Scientist: The target is a transcriptional regulator LacI/GalR-like sensor domain-containing protein from unclassified Flavobacteriales.

Target sequence: MFKTGEIYITPDDRDLVQIVKNAKSKHLKIGNEIGIISYNDSTLKEVVDNGITTISTDFIKMGQTLANMILNRSKRLVENSCSLIIRNSL

Starting minibinder: QRAPEFDPELSRELGLYVLREFDDRGIFIAIETGDHVGPIAARAPQTRDSAERNFRRIAYSAKAALEARQ

Modelled complex:
Amino acid sequence: MFKTGEIYITPDDRDLVQIVKNAKSKHLKIGNEIGIISYNDSTLKEVVDNGITTISTDFIKMGQTLANMILNRSKRLVENSCSLIIRNSL
Amino acid sequence: QRAPEFDPELSRELGLYVLREFDDRGIFIAIETGDHVGPIAARAPQTRDSAERNFRRIAYSAKAALEARQ
């Protein structure tokens, strides 16, 4: 069910795995014939295939910010934006 | 409405509560403490499994930062 030139975007890692498996079985080049973007970065996404492009918040930095908020007893809402992390699947 | 605790021991150690909220743009993860600290939030699509993993990453990062400052 792949269409060449399309970009597939998923927050679900199980769907990500299925997309990668199906593309490989059809000999489609991820990053060339189809694109993949996954939400929520992880170290696994650096190495799956030739690297998966993600849209993600920096959760490690978010934890560091939370620690500072605890120490300073901060009552303000802190929102953390997402960033695009380009790898070879796009 | 508060979501079930993803890691009760870690949550209790740091005094954290996880809030999942919905709006027209999707779900996000938000964290606060009982001492009126926060909330801190990330607006990104989450599944239940991704929210649990990301809570742990946030919480362990916060714990490490707190321990470094002693």
């Amino acid at each position: 069910m792949f269409k060449t030139g399309e970009i597939y975007i998923t927050p679900d890692d199980r769907d990500l795995v299925q997309i990668v498996k199906n593309a490989k079985s059809k000999h489609l080049k991820i990053g060339n014939e189809i694109g993949i973007i996954s939400y929520n970065d992880s170290t696994l996404k650096e190495v799956v295939d030739n690297g998966i492009t993600t849209i993600s918040t920096d959760f490690i930095k978010m934890g560091q910010t939370l620690a500072n908020m605890i120490l300073n007893r901060s009552k303000r809402l802190v929102e953390n934006s997402c960033s695009l992390i380009i790898r070879n699947s796009l | 409405q508060r979501a079930p605790e993803f890691d009760p021991e870690l949550s209790r150690e740091l005094g954290l509560y996880v809030l999942r909220e919905f709006d027209d743009r999707g779900i996000f993860i938000a964290i606060e403490t009982g001492d009126h600290v926060g909330p801190i939030a990330a607006r990104a699509p989450q599944t239940r499994d991704s929210a649990e993993r990301n809570f742990r990453r946030i919480a362990y990062s916060a714990k490490a930062a707190l321990e470094a400052r002693q």

All structures and binding outcomes here are computed, not measured.

The first round makes P39I and A41S in the binder's third strand. Pro39 touches target Leu77, both residues pair with target Val78's backbone, and Ala41 also bonds to target Asn80. Hypothetically, is binding better or worse?

Colleague: Better, by prediction, so this becomes the incumbent. Ile39 still touches target Leu77, Ser41 keeps its backbone bonds, and binder Ile31 gains target Leu66 and Ile70, though some other packing goes. Isoleucine may suit a strand better than proline, but neither mutation is isolated.

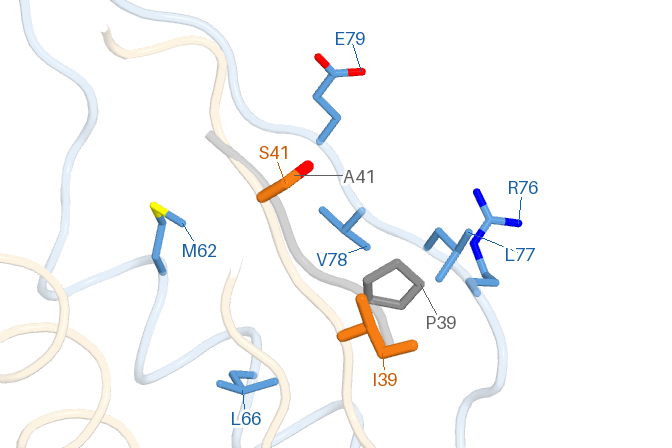
P39I and A41S near target Leu77, Val78 and Glu79, with old side chains gray, new ones orange and target residues blue. Dashes in these pictures mark polar contacts in a single prediction; the text counts only contacts that most of the models share.

Scientist: Next come R53K and R57K in the second helix. Arg53 forms a salt bridge with target Asp13, while Arg57 bonds to target Asp41's backbone and touches Phe59. Can this out-bind the incumbent?

Colleague: No, it is predicted to fall short. The lysines keep only the contact with target Phe59. Charge alone seems insufficient without arginine's reach and broad hydrogen-bonding tip.

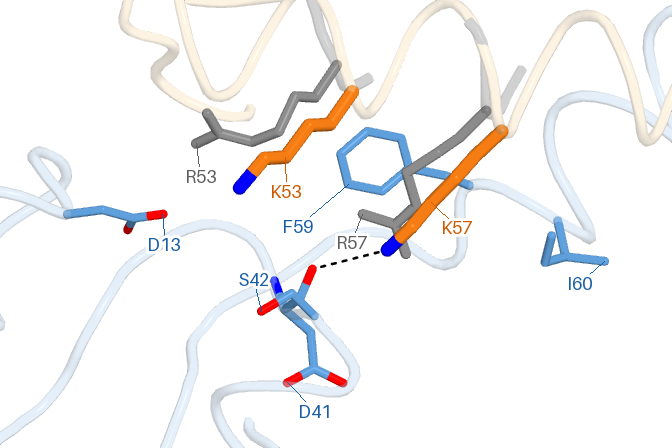
R53K and R57K near target Asp13, Asp41 and Phe59.

Scientist: What happens with I40V and L66A? Strand residue Ile40 lies against target Met62, Thr65, Leu66 and Val78, and the binder's helical Leu66 against target Ala67, Ile70 and Leu71.

Colleague: Predicted binding drops sharply, with no reliable docking. Both mutations shrink hydrophobic side chains, probably underfilling the interface.

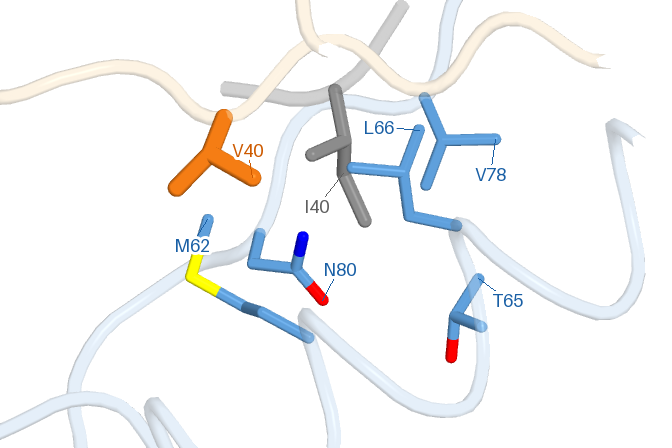
I40V, overlaid on the incumbent's pose, near target Met62, Thr65, Leu66 and Val78.

Scientist: Would A44K with N54D help or hurt? Loop residue Ala44 grazes target Asn40, Thr57, Phe59 and Cys82, and helical Asn54 rests on that phenylalanine.

Colleague: The pair is predicted to hurt badly, leaving the complex uncertain. Partly burying new charges beside an aromatic ring may be costly.

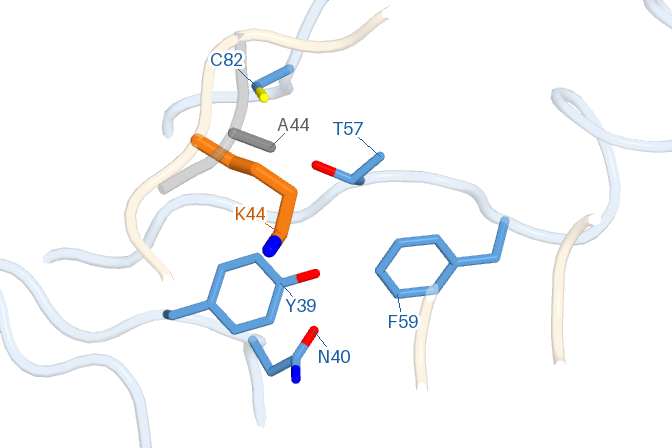
A44K near target Asn40, Thr57, Phe59 and Cys82.

Scientist: Can I58M with A62V beat the incumbent? In the helix, Ile58 touches target Phe59 and Met62, and Ala62 faces target Gly63 and Leu66.

Colleague: No, it falls far short in prediction, without a trustworthy placement. Methionine may fit less snugly, and valine, branching close to the backbone, suits helices poorly.

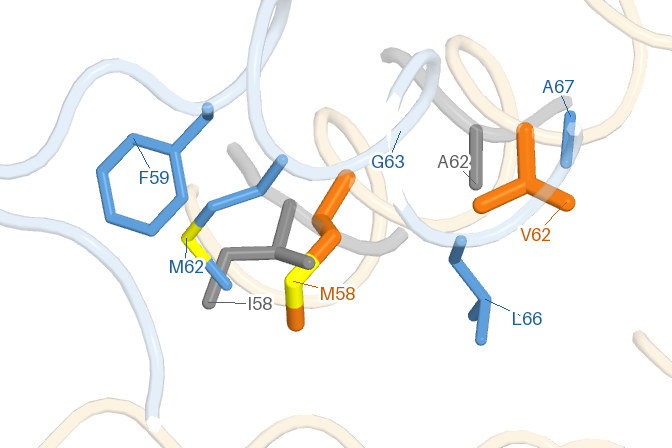
I58M and A62V near target Phe59, Met62, Gly63 and Leu66.

Scientist: What about P45Y and T47H in the loop? Pro45 touches target Tyr39 and bonds through its backbone to Asn40, while Thr47 meets target Asp12.

Colleague: Binding likely plunges, as no convincing complex is predicted. Losing proline's rigidity while adding bulky rings could distort the loop.

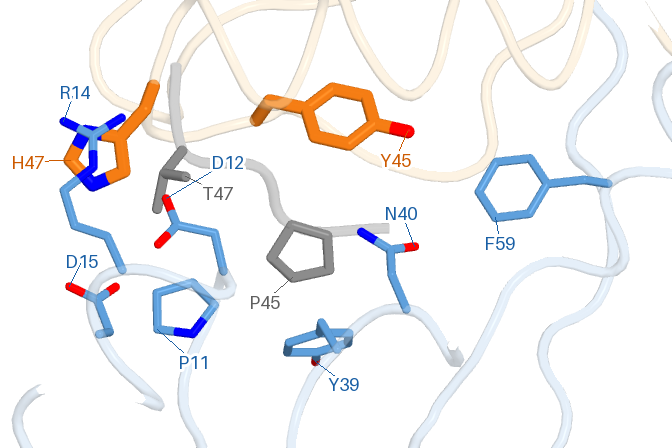
P45Y and T47H near target Asp12, Tyr39 and Asn40.

Scientist: Would T33M and S41R make things better or worse? Thr33, in the second strand, only brushes target Ile70, and Ser41 makes backbone bonds to target Val78 and Asn80.

Colleague: Better, in the prediction, and both carry forward. Met33 settles against target Ile70. Arg41 keeps the strand pairing, lies along target Leu77 and forms a salt bridge with Glu79. Either longer side chain could explain the gain by reaching underused surface.

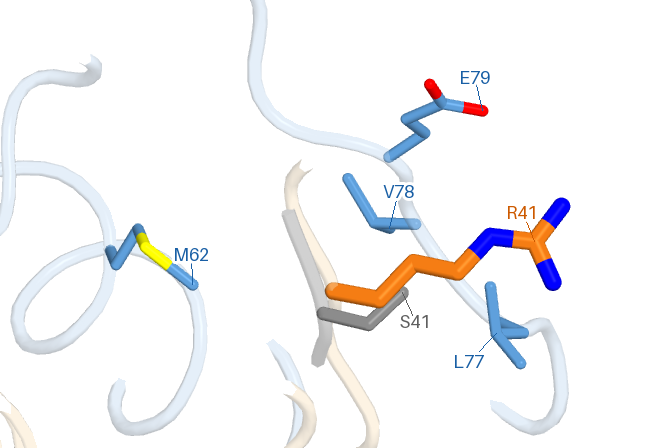
S41R near target Leu77, Val78 and Glu79.

Scientist: Can R41F with R57E out-bind that incumbent? Arg41 has those new contacts, and Arg57 still engages target Asp41 and Phe59.

Colleague: No, it is a predicted tie, so the incumbent stays. Phe41 loses the salt bridge but covers target Leu77, Val78 and Glu79. Glu57 loses the hydrogen bond but touches target Phe59 and Ile60. Added packing may offset the lost polar contacts.

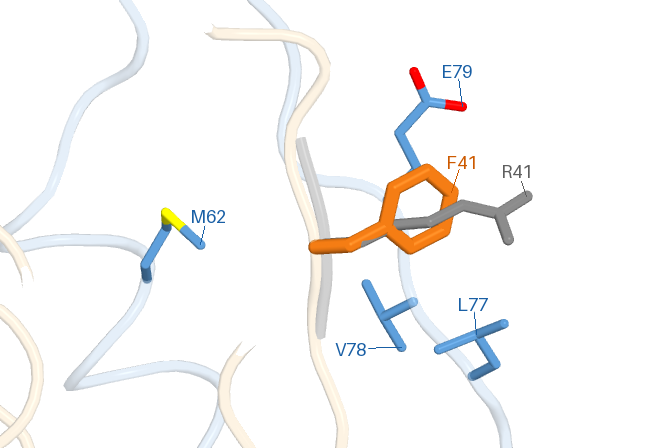
R41F near target Leu77, Val78 and Glu79.

Scientist: What happens with I58T and S61I? Ile58 spans target Phe59 and Met62. Ser61, along the same helix, bonds to target Ile60's backbone and sits against Gly63.

Colleague: Modelled binding goes down steeply. Thr58 keeps target Met62 but loses Phe59, and Ile61 keeps the packing without the hydrogen bond. Either loss could matter.

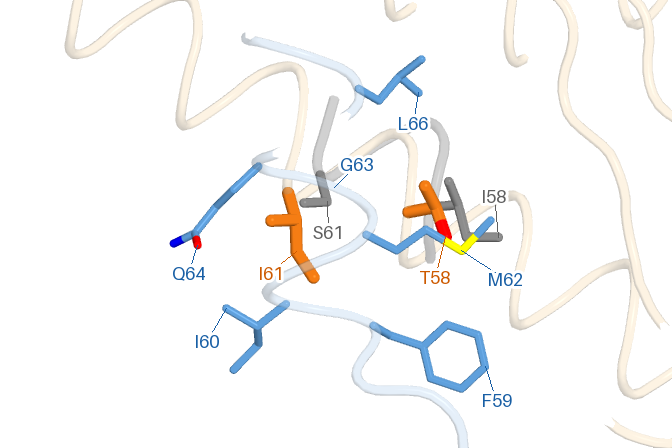
I58T and S61I near target Phe59, Ile60, Met62 and Gly63.

Scientist: Would I58Q and S61Y, replacing those same contacts, be better or worse?

Colleague: Much worse, by prediction, with no dependable pose. Glutamine brings polarity to a hydrophobic patch, and tyrosine may be too large opposite target Gly63.

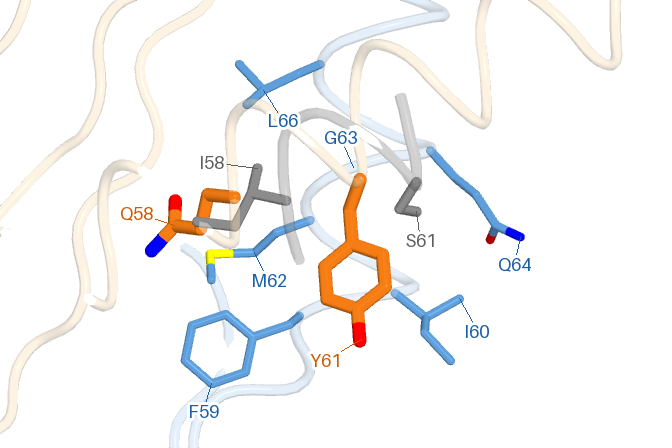
I58Q and S61Y near target Phe59, Ile60, Met62 and Gly63.

Scientist: Can N54V with R69K overtake the incumbent? Asn54 touches target Phe59, while Arg69, late in the helix, bonds to target Asn68 and leans on Leu71.

Colleague: No, it is predicted to trail far behind, its placement unresolved. Valine could strain the helix, and lysine may not reproduce arginine's hydrogen bond.

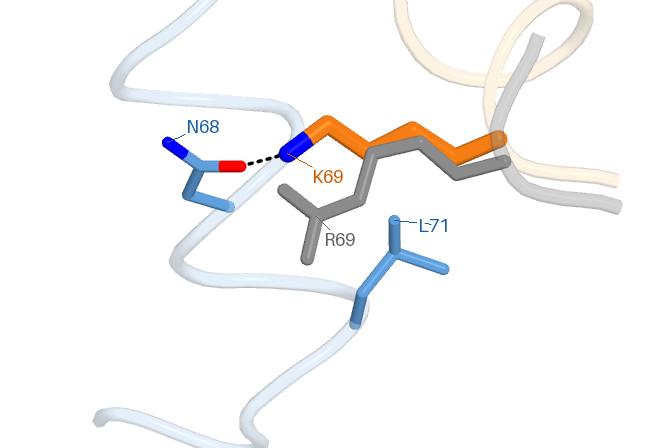
R69K near target Asn68 and Leu71.

Scientist: What happens with I29V and Q46F? Ile29, in the second strand, skims target Leu66, and loop residue Gln46 hydrogen-bonds to target Asn40.

Colleague: Expected binding falls heavily, and the docking is uncertain. Phenylalanine's side chain cannot make that bond, and valine may loosen nearby packing.

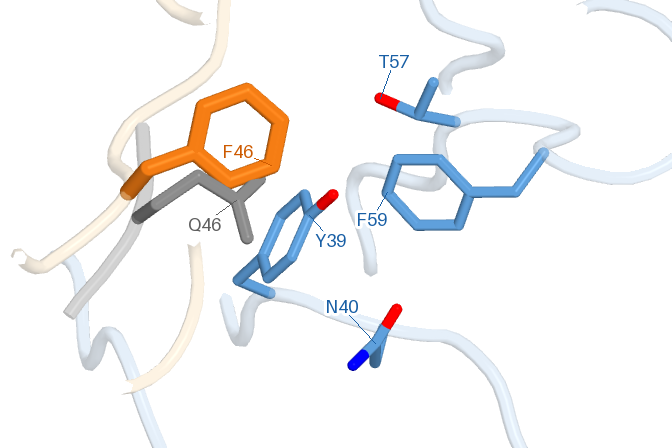
Q46F near target Tyr39, Asn40 and Phe59.

Scientist: Would M33T and A62P help or hurt? Met33 touches target Ile70, and Ala62 meets target Gly63.

Colleague: They are predicted to hurt greatly, with no credible complex. Earlier designs dock with Thr33, so helix-breaking proline is the likelier cause.

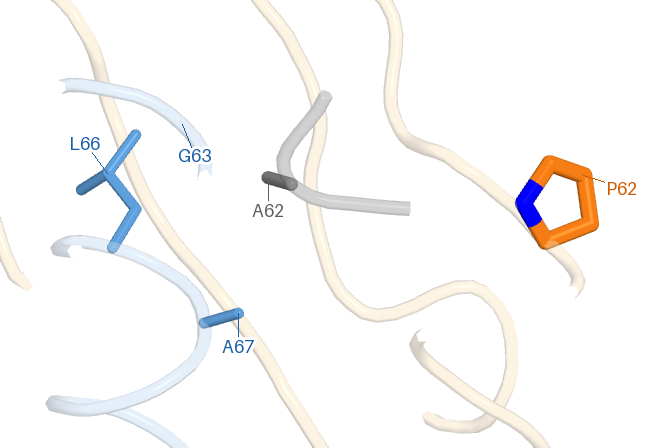
A62P, overlaid on the incumbent's pose, near target Gly63, Leu66 and Ala67.

Scientist: Can I29R with I39L out-bind the incumbent? Ile29 lightly contacts target Leu66, while Ile39 touches target Leu77 and pairs with Val78.

Colleague: No, it falls well short in the modelling, without a reliable pose. Leucine is a mild swap, so I suspect arginine's charge in hydrophobic surroundings.

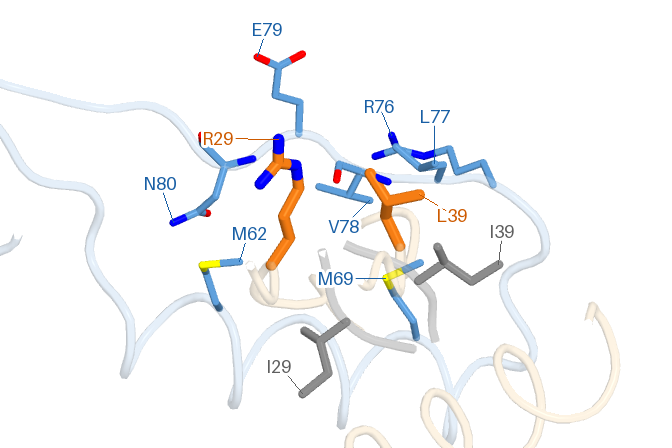
I29R and I39L, overlaid on the incumbent's pose, with target Met62, Leu77 and Val78.

Scientist: What happens with A44L and A62L? Ala44 just reaches target Asn40, Thr57 and Cys82, and Ala62 sits against target Gly63.

Colleague: Predicted binding goes up, making this the incumbent. Leu44 nestles among target Ile55, Ser56, Thr57, Phe59 and Cys82, while Leu62 extends to target Leu66 and Ala67. Both appear to fill spare room, though their shares are unknown. Unlike valine or proline at 62, leucine is comfortable in a helix.

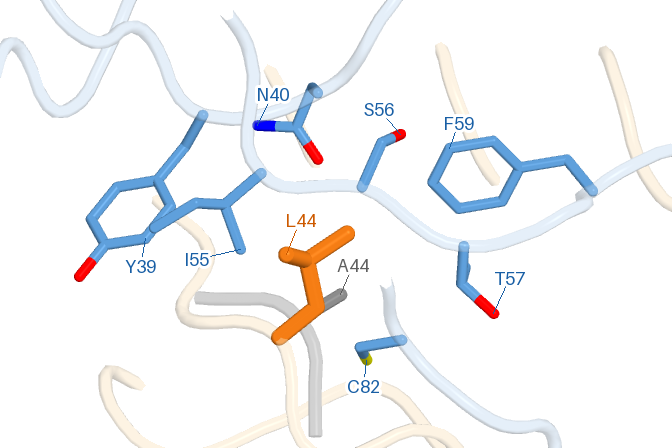
A44L near target Ile55, Ser56, Thr57, Phe59 and Cys82.

Scientist: Would H36M and G38M, in the third strand, be better or worse? His36 touches target Arg73 and bonds to its backbone, and Gly38 grazes target Met69, Ser74 and Arg76.

Colleague: Far worse, by prediction, with no settled placement. Methionine cannot replace histidine's hydrogen bond, and position 38 may lack room for a side chain.

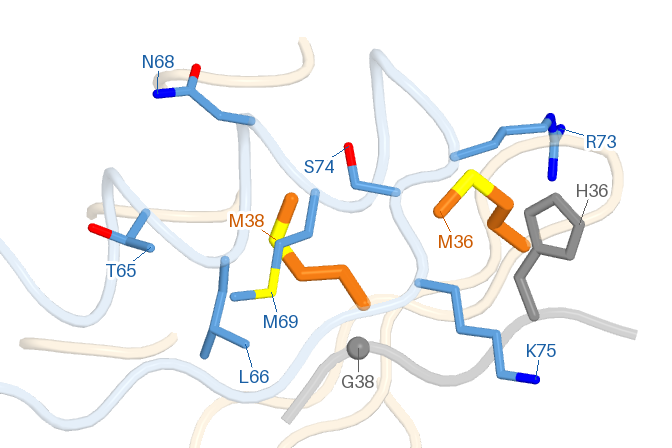
H36M and G38M, overlaid on the incumbent's pose, near target Met69, Arg73 and Ser74.

Scientist: Can G38M with I39P beat the incumbent? Gly38 has those light contacts, while Ile39 pairs with target Arg76 and Val78 and touches Leu77.

Colleague: No, it is predicted to lose heavily, without convincing docking. Proline lacks the backbone hydrogen for full pairing, but the starting design tolerates it. G38M recurs from the previous round, suggesting crowding without proving it.

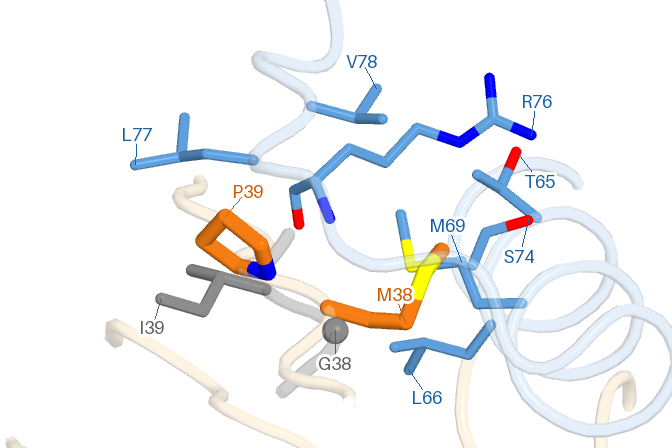
G38M and I39P, overlaid on the incumbent's pose, near target Met69, Arg76, Leu77 and Val78.

Scientist: Which design is best overall?

Colleague: The one carrying T33M, P39I, A41R, A44L and A62L. It has a confident modelled interface and is predicted to bind far better than the start.

Final sequence: QRAPEFDPELSRELGLYVLREFDDRGIFIAIEMGDHVGIIRARLPQTRDSAERNFRRIAYSLKAALEARQ

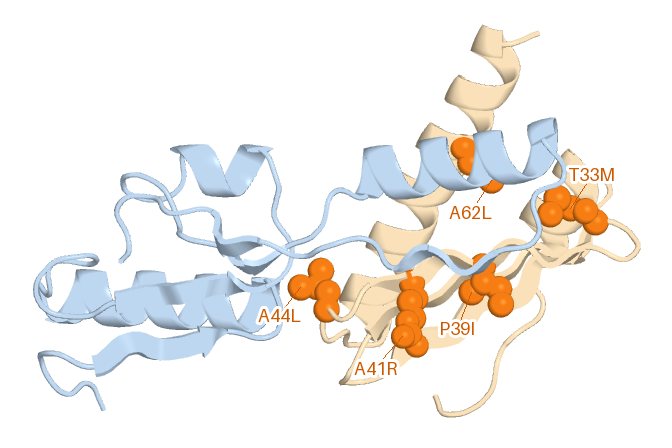
The final complex, with the target pale blue, the binder pale orange and side chains differing from the start as orange spheres.

Scientist: So what does this target want?

Colleague: The predictions favor a strand whose positions 39 and 41 pair with target Arg76, Val78 and Asn80, with a large side chain at 41, such as arginine facing target Glu79. They favor hydrophobic binder residues Met33, Ile40, Ile58, Leu62 and Leu66 along the target helix from Phe59 to Leu71, and Leu44 beside target Cys82. Around these, they favor keeping Pro45 and polar partners: Gln46 for target Asn40, Arg53 for Asp13, Ser61 for Ile60's backbone and Arg69 for Asn68.

Paired mutations leave individual blame uncertain, but the predictions argue against shrinking the hydrophobic core, adding charge at 29 or 44, putting bulk at 38 or 61, and placing proline or valine at 62.